# Designing a nanobody against a Cro/C1-type HTH DNA-binding domain protein

The target is a Cro/C1-type HTH DNA-binding domain protein.

Target sequence: MMIVCKLGNILKRRGIKVSTLARGTGISRTTITSLVRGHSNGVQYDTLSSLCKYLNVSIDMIFEEVDTSNAISVEKLIRELIDNSHYANNKVRIKNLNGEEIGIYKFSTLENGDVEITIGNKE

Starting nanobody, numbered sequentially along the chain: EVQLVESGGGLVQTGGSLRLSCTASGSNINFLYMGWYRQVPGTQYELVAGITRNGIAIYEDSVKGRFTISRDNAKNTLYLQMNSLKPEDTGMYYCAGDRVGKPPLSWGQGTQVTVSS

Backbone model:
């Protein structure tokens, strides 16, 4: 289980620039950029309150709990790949939470029909 | 499902005014945030003005003081009053809204604004 900051997604979706958010909320550009990039260890209550008021979003729209142990359906994976790719020759890359690139070694079908993807570090 | 329908576009001379309207219909039409976006051919969409349900308005620098965004939550309608229009304001104007639990914006079909000299 981990917490992911969605502030960047909100700004991109609405077309709101970091500079506009900074001026509207009084929050420094450095703080906003840190939140958008996911490099922040936390957020002050006043900062969070200002973001929620200015953007008219609840806390749960800015921060999401992600269950990293859950399997996803084949349909959802395909949809995400299509929605996030602009070019047919774009490659899928996998990184762990430390930023290390992980290789894709094998696709297999389990007895229950699920697809298993075997990943690992290169030697 | 939600539908957004824009109206009020047209041809106007420089210095003129237009009022755009966007009416929402369907289910789950309680938008947290709505905005007007424009596209000049060959360019990306840009935010012209946005407004939260509680009335906080955001404007692109080039339209500040000339355009006024407003919404009537009882009528589910978003407005853009466009005054002192310039040829640079010419483009297709789209209404879009951000709903609870629906990360992609809901978009209208657009209304054309053409400002002549």
């Amino acid at each position: 289980m981990m917490i992911v900051c969605k502030l960047g997604n909100i700004l991109k979706r609405r077309g709101i620039k970091v500079s506009t958010l900074a001026r509207g909320t009084g929050i420094s550009r450095t703080t906003i950029t840190s939140l958008v990039r996911g490099h922040s260890n936390g957020v002050q209550y006043d900062t969070l309150s200002s973001l929620c008021k200015y953007l008219n979003v609840s806390i749960d729209m800015i921060f999401e709990e992600v269950d990293t142990s859950n399997a996803i359906s084949v349909e959802k994976l395909i949809r995400e790949l299509i929605d996030n790719s602009h070019y047919a020759n774009n490659k899928v890359r996998i990184k762990n939470l430390n930023g290390e690139e992980i290789g894709i070694y094998k696709f297999s079908t389990l007895e229950n029909g699920d697809v298993e993807i075997t990943i690992g570090n290169k030697e | 499902e939600v539908q957004l329908v824009e109206s009020g576009g047209g041809l106007v001379q420089t210095g003129g005014s237009l009022r755009l309207s966007c009416t929402a219909s369907g289910s789950n039409i309680n938008f947290l945030y709505m905005g007007w976006y424009r596209q000049v051919p060959g360019t990306q969409y840009e935010l012209v003005a946005g407004i939260t349900r509680n009335g906080i308005a955001i404007y692109e620098d080039s339209v500040k003081g000339r355009f006024t965004i407003s919404r009537d939550n009882a009528k589910n309608t978003l407005y853009l009053q466009m005054n002192s229009l310039k040829p640079e304001d010419t483009g297709m104007y789209y209404c879009a809204g951000d709903r609870v639990g629906k990360p992609p914006l809901s978009w209208g079909q657009g209304t054309q604004v053409t400002v002549s000299s």

Every gain, loss or lack of change described here, like every structure, is computed rather than measured.

## CDR1 and CDR3 around target Arg13, Arg14 and Met61

Q: Binder Leu32 rests on target Met61 and makes a backbone hydrogen bond to target Asn56. Binder Pro103 lies against target Arg13, which Pro104 only grazes, and binder Asn54 has no steady partner. What do Leu32→Thr, Asn54→Leu, Pro103→Asp and Pro104→Gln do together?

A: Predicted binding is essentially unchanged, so the starting design remains the current lead, on which each mutant is built. Thr32 keeps the hydrogen bond but leaves Met61, and Asp103 only skims Arg13. Binder Tyr33 loses target Ile16, and binder Lys64 nears the like charge of target Arg23. The lost contacts may be dispensable, or the effects may cancel.

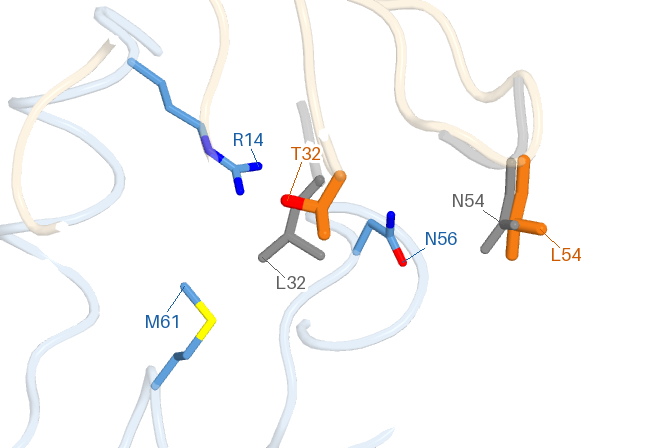
Leu32→Thr and Asn54→Leu, old side chains gray and new ones orange, with target Arg14, Asn56 and Met61 in blue. Throughout, dashed lines are the polar contacts of just the one model drawn; a bond that most other predictions lack is treated as absent in the text.

Q: With binder Leu32 on target Met61 and binder Leu105 on target Arg13, how does a mutant carrying Leu32→Lys and Leu105→Phe fare?

A: It ranks far lower, and no reliable bound arrangement emerges. A charge beside the nonpolar methionine may be costly, or the ring may crowd Arg13.

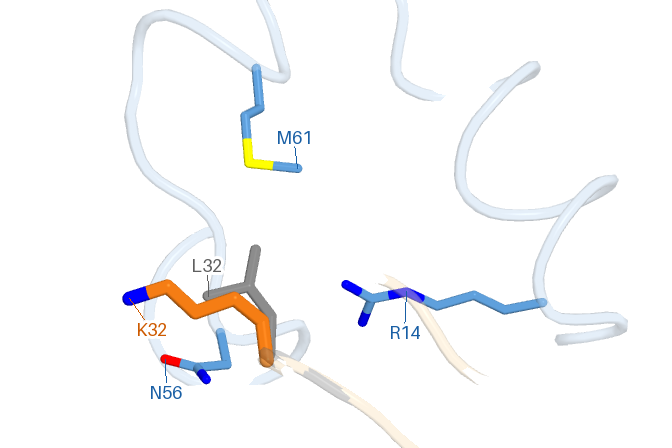
Leu32→Lys overlaid on the current lead's pose, with target Arg14, Asn56 and Met61.

Q: Binder Tyr33 sits against target Arg14 and Ile16, while binder Pro104 brushes target Arg13. What follows from Tyr33→Glu and Pro104→Asp?

A: Predicted binding is greatly reduced, and the nanobody cannot be placed with confidence. Acids look like natural partners for arginines, but here they apparently cannot stand in for the lost packing.

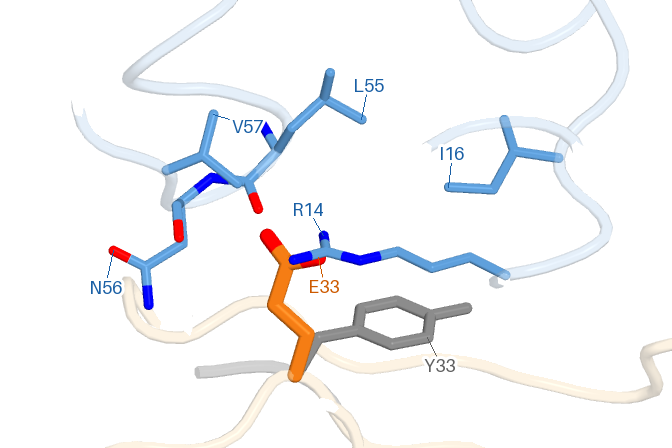
Tyr33→Glu overlaid on the current lead's pose, with target Arg14, Ile16 and Leu55.

Q: Binder Asp98 forms salt bridges with target Arg13 and Arg14, which binder Pro103 and Tyr33 respectively also touch. What happens with Tyr33→Ile, Asp98→Asn and Pro103→Gly, plus Asn54→Gln at an unengaged position?

A: The predicted effect is strongly negative. The docking is too uncertain to read contacts from. Losing either the ring or the negative charge could be responsible, but four simultaneous replacements cannot be disentangled.

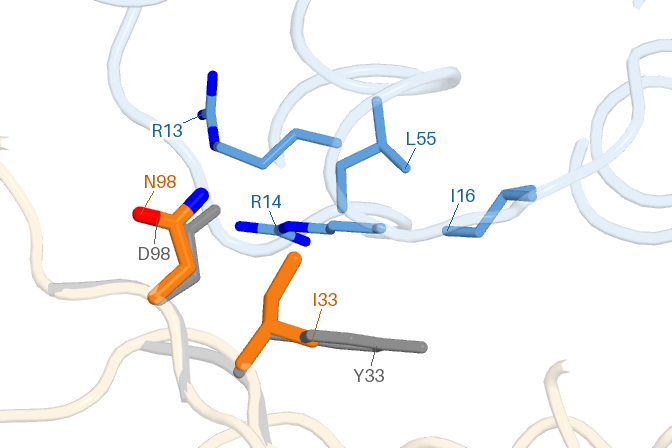
Tyr33→Ile and Asp98→Asn overlaid on the current lead's pose, with target Arg13, Arg14 and Ile16.

Q: What about Tyr33→Leu alone, at the position facing target Arg14 and Ile16?

A: This mutant scores far below the current lead and has no dependable pose. Here the loss belongs to one replacement, which suggests that being hydrophobic is not enough. An aromatic ring offers arginine a broad, flat face that leucine lacks.

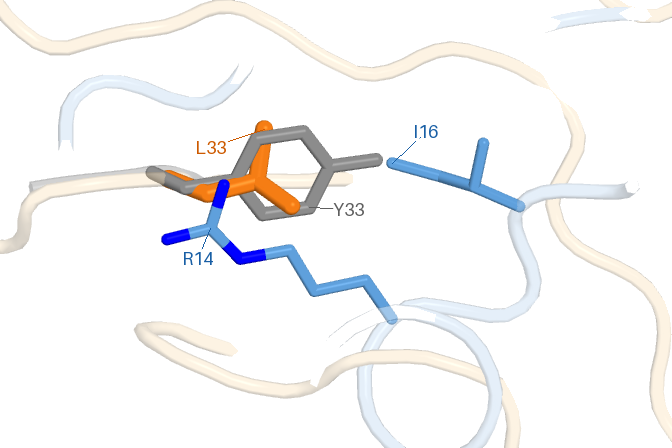
Tyr33→Leu overlaid on the current lead's pose, with target Arg14 and Ile16.

Q: How does Tyr33→Val, at the same site, do alongside Pro104→Tyr at the fringe of target Arg13?

A: The pair is far inferior by the score, and its placement is unresolved. Valine probably covers too little of the target, and a new ring at binder position 104 does not rescue it.

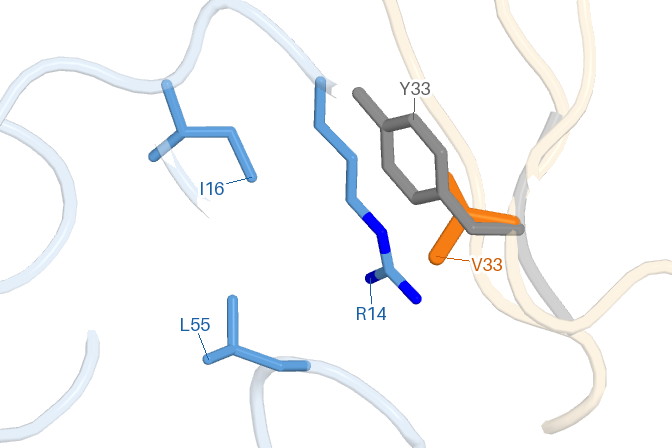
Tyr33→Val overlaid on the current lead's pose, with target Arg14, Ile16 and Leu55.

Q: Asp98→Gln removes the acid bridging target Arg13 and Arg14, while Pro104→Asp adds one where proline grazes Arg13. What is the net effect?

A: Predicted binding is sharply reduced, with no convincing complex. The overall charge is the same, so the exact location of the acid probably matters.

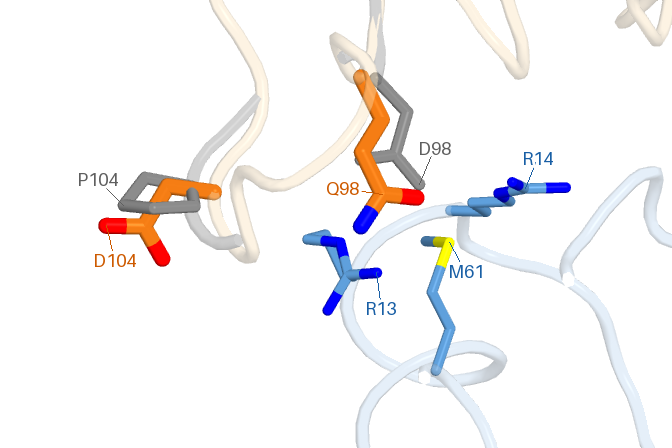
Asp98→Gln and Pro104→Asp overlaid on the current lead's pose, with target Arg13 and Arg14.

Q: What if Leu32→Arg and Leu105→Thr replace the leucines on target Met61 and Arg13?

A: The mutant ranks much lower, and its contacts cannot be assigned reliably. As with lysine, a long, charged side chain may suit position 32 poorly. Both mutants also give up Leu105, however, which could equally be the cause.

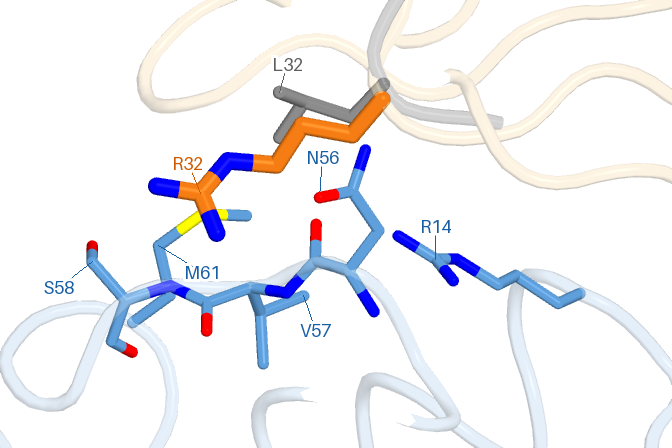
Leu32→Arg overlaid on the current lead's pose, with target Arg14, Asn56 and Met61.

## CDR2 and CDR1 beside target Asn56

Q: Binder Arg53, in CDR2, makes only glancing contact with target Asn56. What does Arg53→Gly do?

A: Predicted binding is improved, and this mutant becomes the current lead. Gly53 still just brushes Asn56, while binder Pro104 now rests on target Ile82. The local contacts do not explain the gain, though glycine may relax the loop or shed an unhelpful charge.

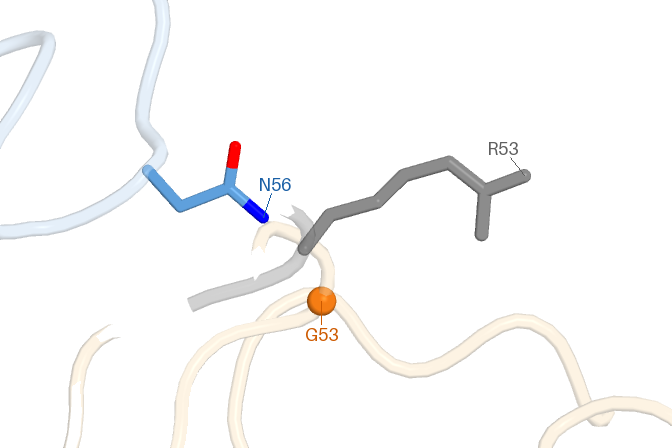
Arg53→Gly beside target Asn56.

Q: Binder Leu32 touches target Asn56 and Met61, and binder Ile56 leans on target Tyr54. How do Leu32→Ile and Ile56→Val compare?

A: They score above the current lead, and both are carried forward. Ile32 keeps the backbone hydrogen bond and the Met61 contact, and Val56 stays on Tyr54. With the same partners, a subtly better nonpolar fit is plausible, although neither replacement can be credited alone.

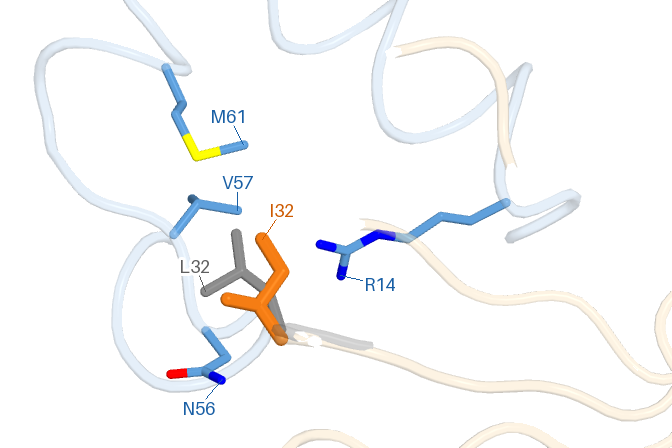
Leu32→Ile with target Arg14, Asn56 and Met61.

## The CDR3 loop and the contacts around it

Q: In the current lead, Tyr33 lies on target Arg14 and Val100 skims target Met61, while binder Arg99 and Pro104 have no lasting contact. What comes of Tyr33→Phe, Arg99→Gln, Val100→Pro and Pro104→Tyr?

A: The predicted effect is positive, and all four join the current lead. Phe33 stays on Arg14, Pro100 skims Met61, and Tyr104 lightly touches target Arg13. The hydroxyl at position 33 thus seems dispensable. The contacts do not reveal the source of the gain, which might be a stiffer or less positive CDR3.

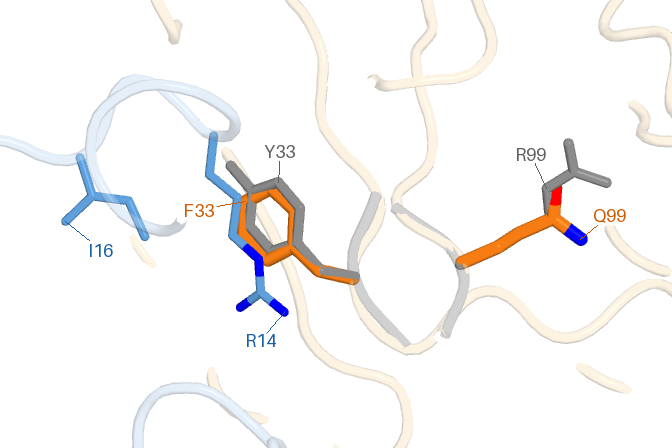
Tyr33→Phe and Arg99→Gln with target Arg14 and Ile16.

Q: Binder Ile32 and Thr52 both meet target Asn56, and Ile32 also covers target Met61. Binder Gly101 has no steady partner, and Lys102 grazes target Arg13. Where do Ile32→Val, Thr52→Ala, Gly101→Glu and Lys102→Arg rank?

A: They rank far lower. Val32 keeps its hydrogen bond but loses Met61, and Ala52 remains on Asn56. Glu101 and Arg102 brush target Arg79 and Arg13 respectively, and binder Asn54 gains a hydrogen bond to the backbone of target Lys53. Trimming two interface side chains may loosen the fit, but the Thr32 mutant loses Met61 without penalty, so that contact alone is a poor explanation.

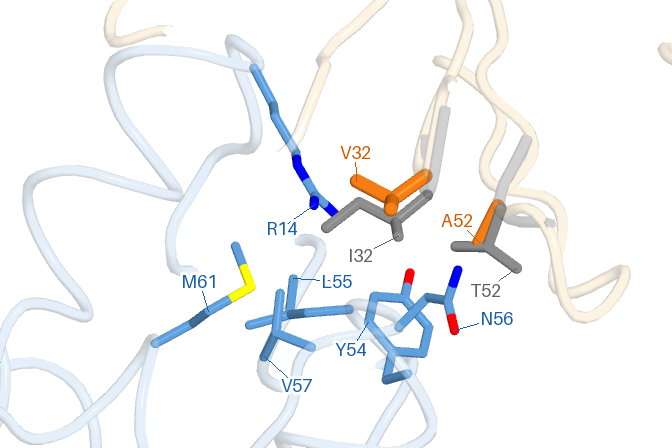
Ile32→Val and Thr52→Ala with target Tyr54, Asn56 and Met61.

Q: Binder Pro103 now lightly touches target Arg13 and Asp83, and binder Tyr104 just reaches Arg13. What is the effect of Pro103→Leu with Tyr104→Arg?

A: The predicted effect is neutral, and the current lead stays. The new residues make the same faint contacts, which suggests that this stretch contributes little direct grip.

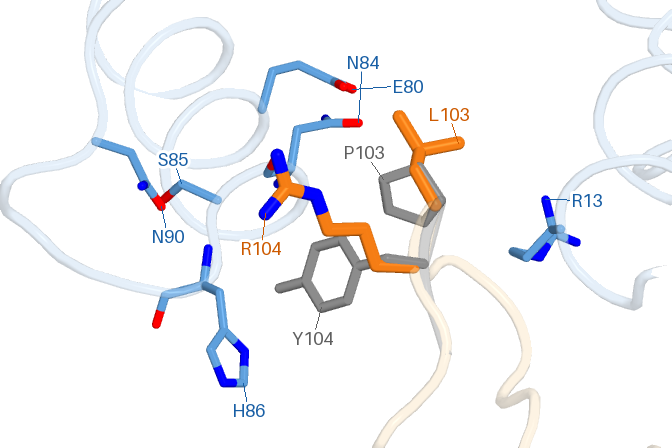
Pro103→Leu and Tyr104→Arg, with the earlier binder overlaid on the new pose, near target Arg13, Glu80 and Asn84.

Q: And Pro103→Ser alone, at that same spot beside target Arg13 and Asp83?

A: It scores about level with the current lead and is not kept. Ser103 makes a hydrogen bond to Asp83, but such a bond may do little more than replace bonds to water.

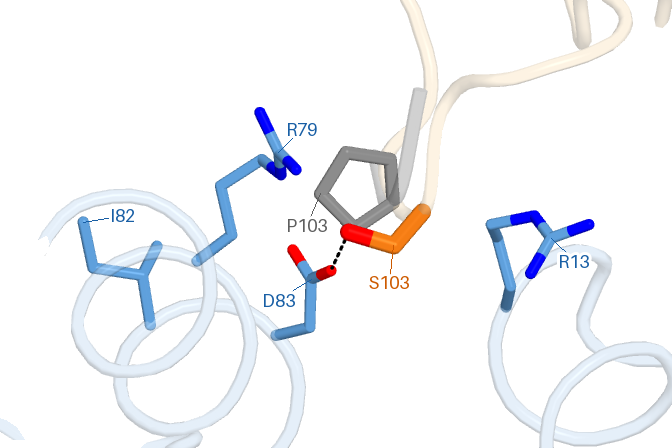
Pro103→Ser with target Arg13, Arg79, Ile82 and Asp83.

## The surface from target Arg14 to Tyr54 and Asn56

Q: Suppose Pro103→Ser comes with Phe33→Leu, which changes the residue lying on target Arg14. What then?

A: Predicted binding is greatly reduced. Leu33 still meets Arg14, but Ser103 only grazes target Arg13, Arg79 and Asp83. Binder Ile32 shifts its packing from target Met61 to Asn56, and binder Ile58 leaves target Ile16. Binder Leu47 trades packing on target Gly15 for a backbone hydrogen bond, and binder Glu46 gains a salt bridge to target Lys17. Since Ser103 alone is neutral, losing the ring is the likely cause.

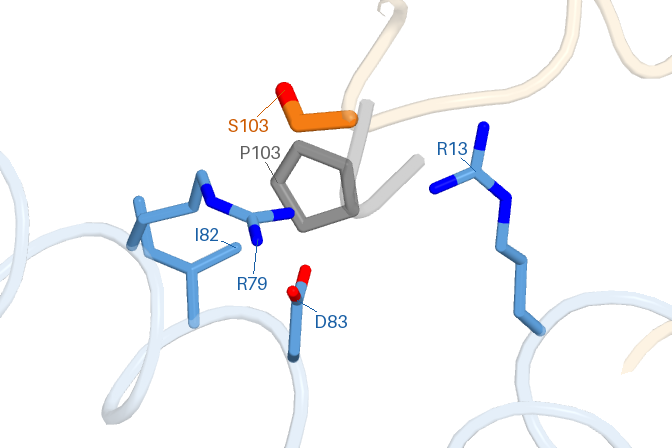
Pro103→Ser in the double mutant, with target Arg13, Arg79 and Asp83.

Q: How does Phe33→Ala fare on its own against target Arg14?

A: It is far inferior by the score. Ala33 still touches Arg14, while binder Asp98 no longer packs against target Arg13. A methyl group presumably supplies too little surface, even though the contact survives.

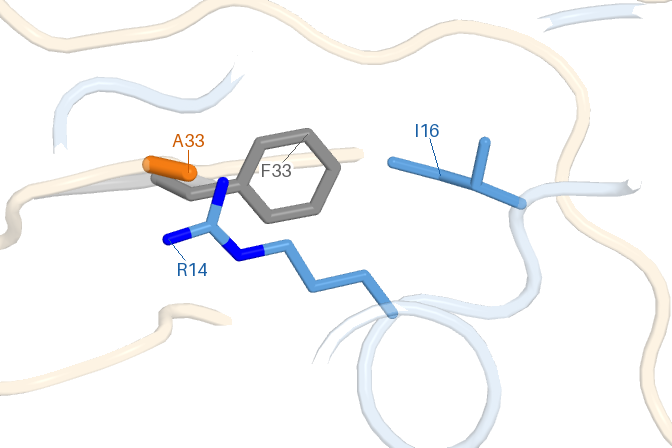
Phe33→Ala with target Arg14 and Ile16.

Q: Binder Ile58 sits on target Ile16 and Tyr54, and binder Phe33 on target Arg14. What do Phe33→Tyr and Ile58→His bring?

A: The mutant scores below the current lead. Tyr33 adds contact with Ile16, and His58 keeps both partners and adds target Thr20. Binder Asn54 and Asp98, however, lose their packing against target Asn56 and Arg13. Tyrosine serves in earlier leads, so polar histidine on a nonpolar patch is the likelier cause, though it is not tested alone.

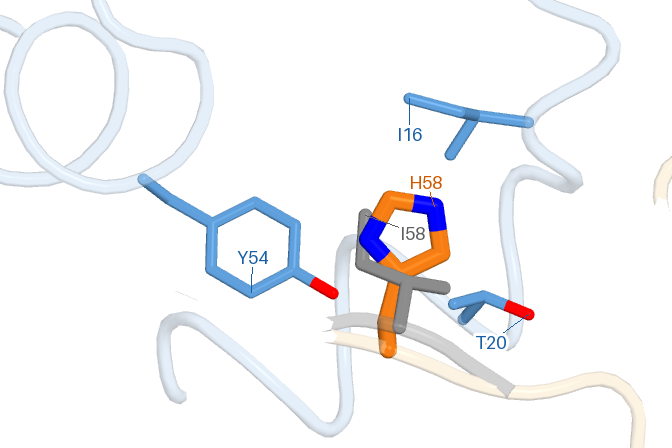
Ile58→His with target Ile16, Thr20 and Tyr54.

Q: Binder Gly53 is just within reach of target Asn56. What does Gly53→Ser change?

A: Predicted binding is about unchanged, so glycine stays. Ser53 forms a hydrogen bond to Asn56 without evident benefit. Because serine does as well as glycine, the earlier gain probably comes from removing arginine more than from glycine's flexibility.

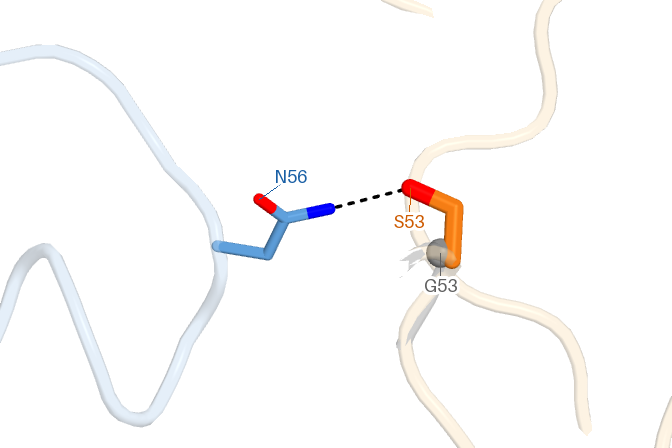
Gly53→Ser beside target Asn56.

## The whole interface

The best design carries Leu32→Ile, Tyr33→Phe, Arg53→Gly, Ile56→Val, Arg99→Gln, Val100→Pro and Pro104→Tyr. It ranks far higher than the start, and its interface is predicted with confidence.

Its sequence: EVQLVESGGGLVQTGGSLRLSCTASGSNINFIFMGWYRQVPGTQYELVAGITGNGVAIYEDSVKGRFTISRDNAKNTLYLQMNSLKPEDTGMYYCAGDQPGKPYLSWGQGTQVTVSS

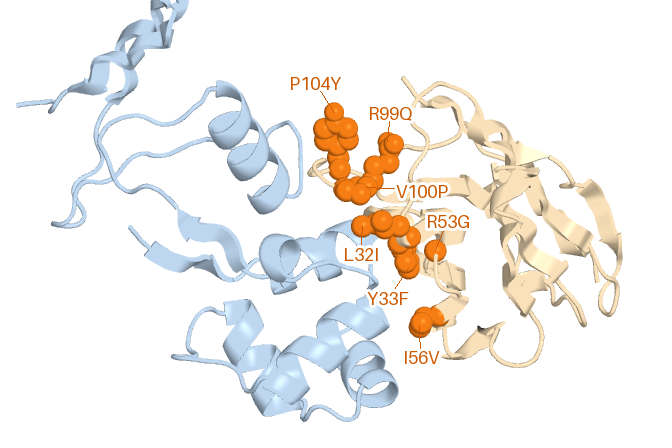
The final complex, target pale blue and binder pale orange, with side chains that differ from the start as orange spheres.

The predictions favor, most clearly, an aromatic ring at binder position 33 against target Arg14. They also favor keeping binder Asp98 paired with target Arg13 and Arg14, and binder Leu105 on Arg13, although that evidence comes from combined replacements.

Branched nonpolar side chains appear to suit binder position 32 on target Met61, position 56 on target Tyr54, and position 58 on target Ile16 and Tyr54. A small residue is preferred at binder position 53, between Thr52 and Asn54, which both lie against target Asn56. Framework residues Tyr37, Leu47 and Asp61 hold target Arg14, Gly15 and Arg23 respectively, but no mutant tests them. Binder positions 103 and 104 accept varied chemistry.

The predictions disfavor removing the ring at 33 and, less certainly, neutralizing 98, placing a positive charge at 32, putting histidine at 58, or shrinking 32 and 52 together. They give no clear reward for an extra hydrogen bond from position 53 or 103.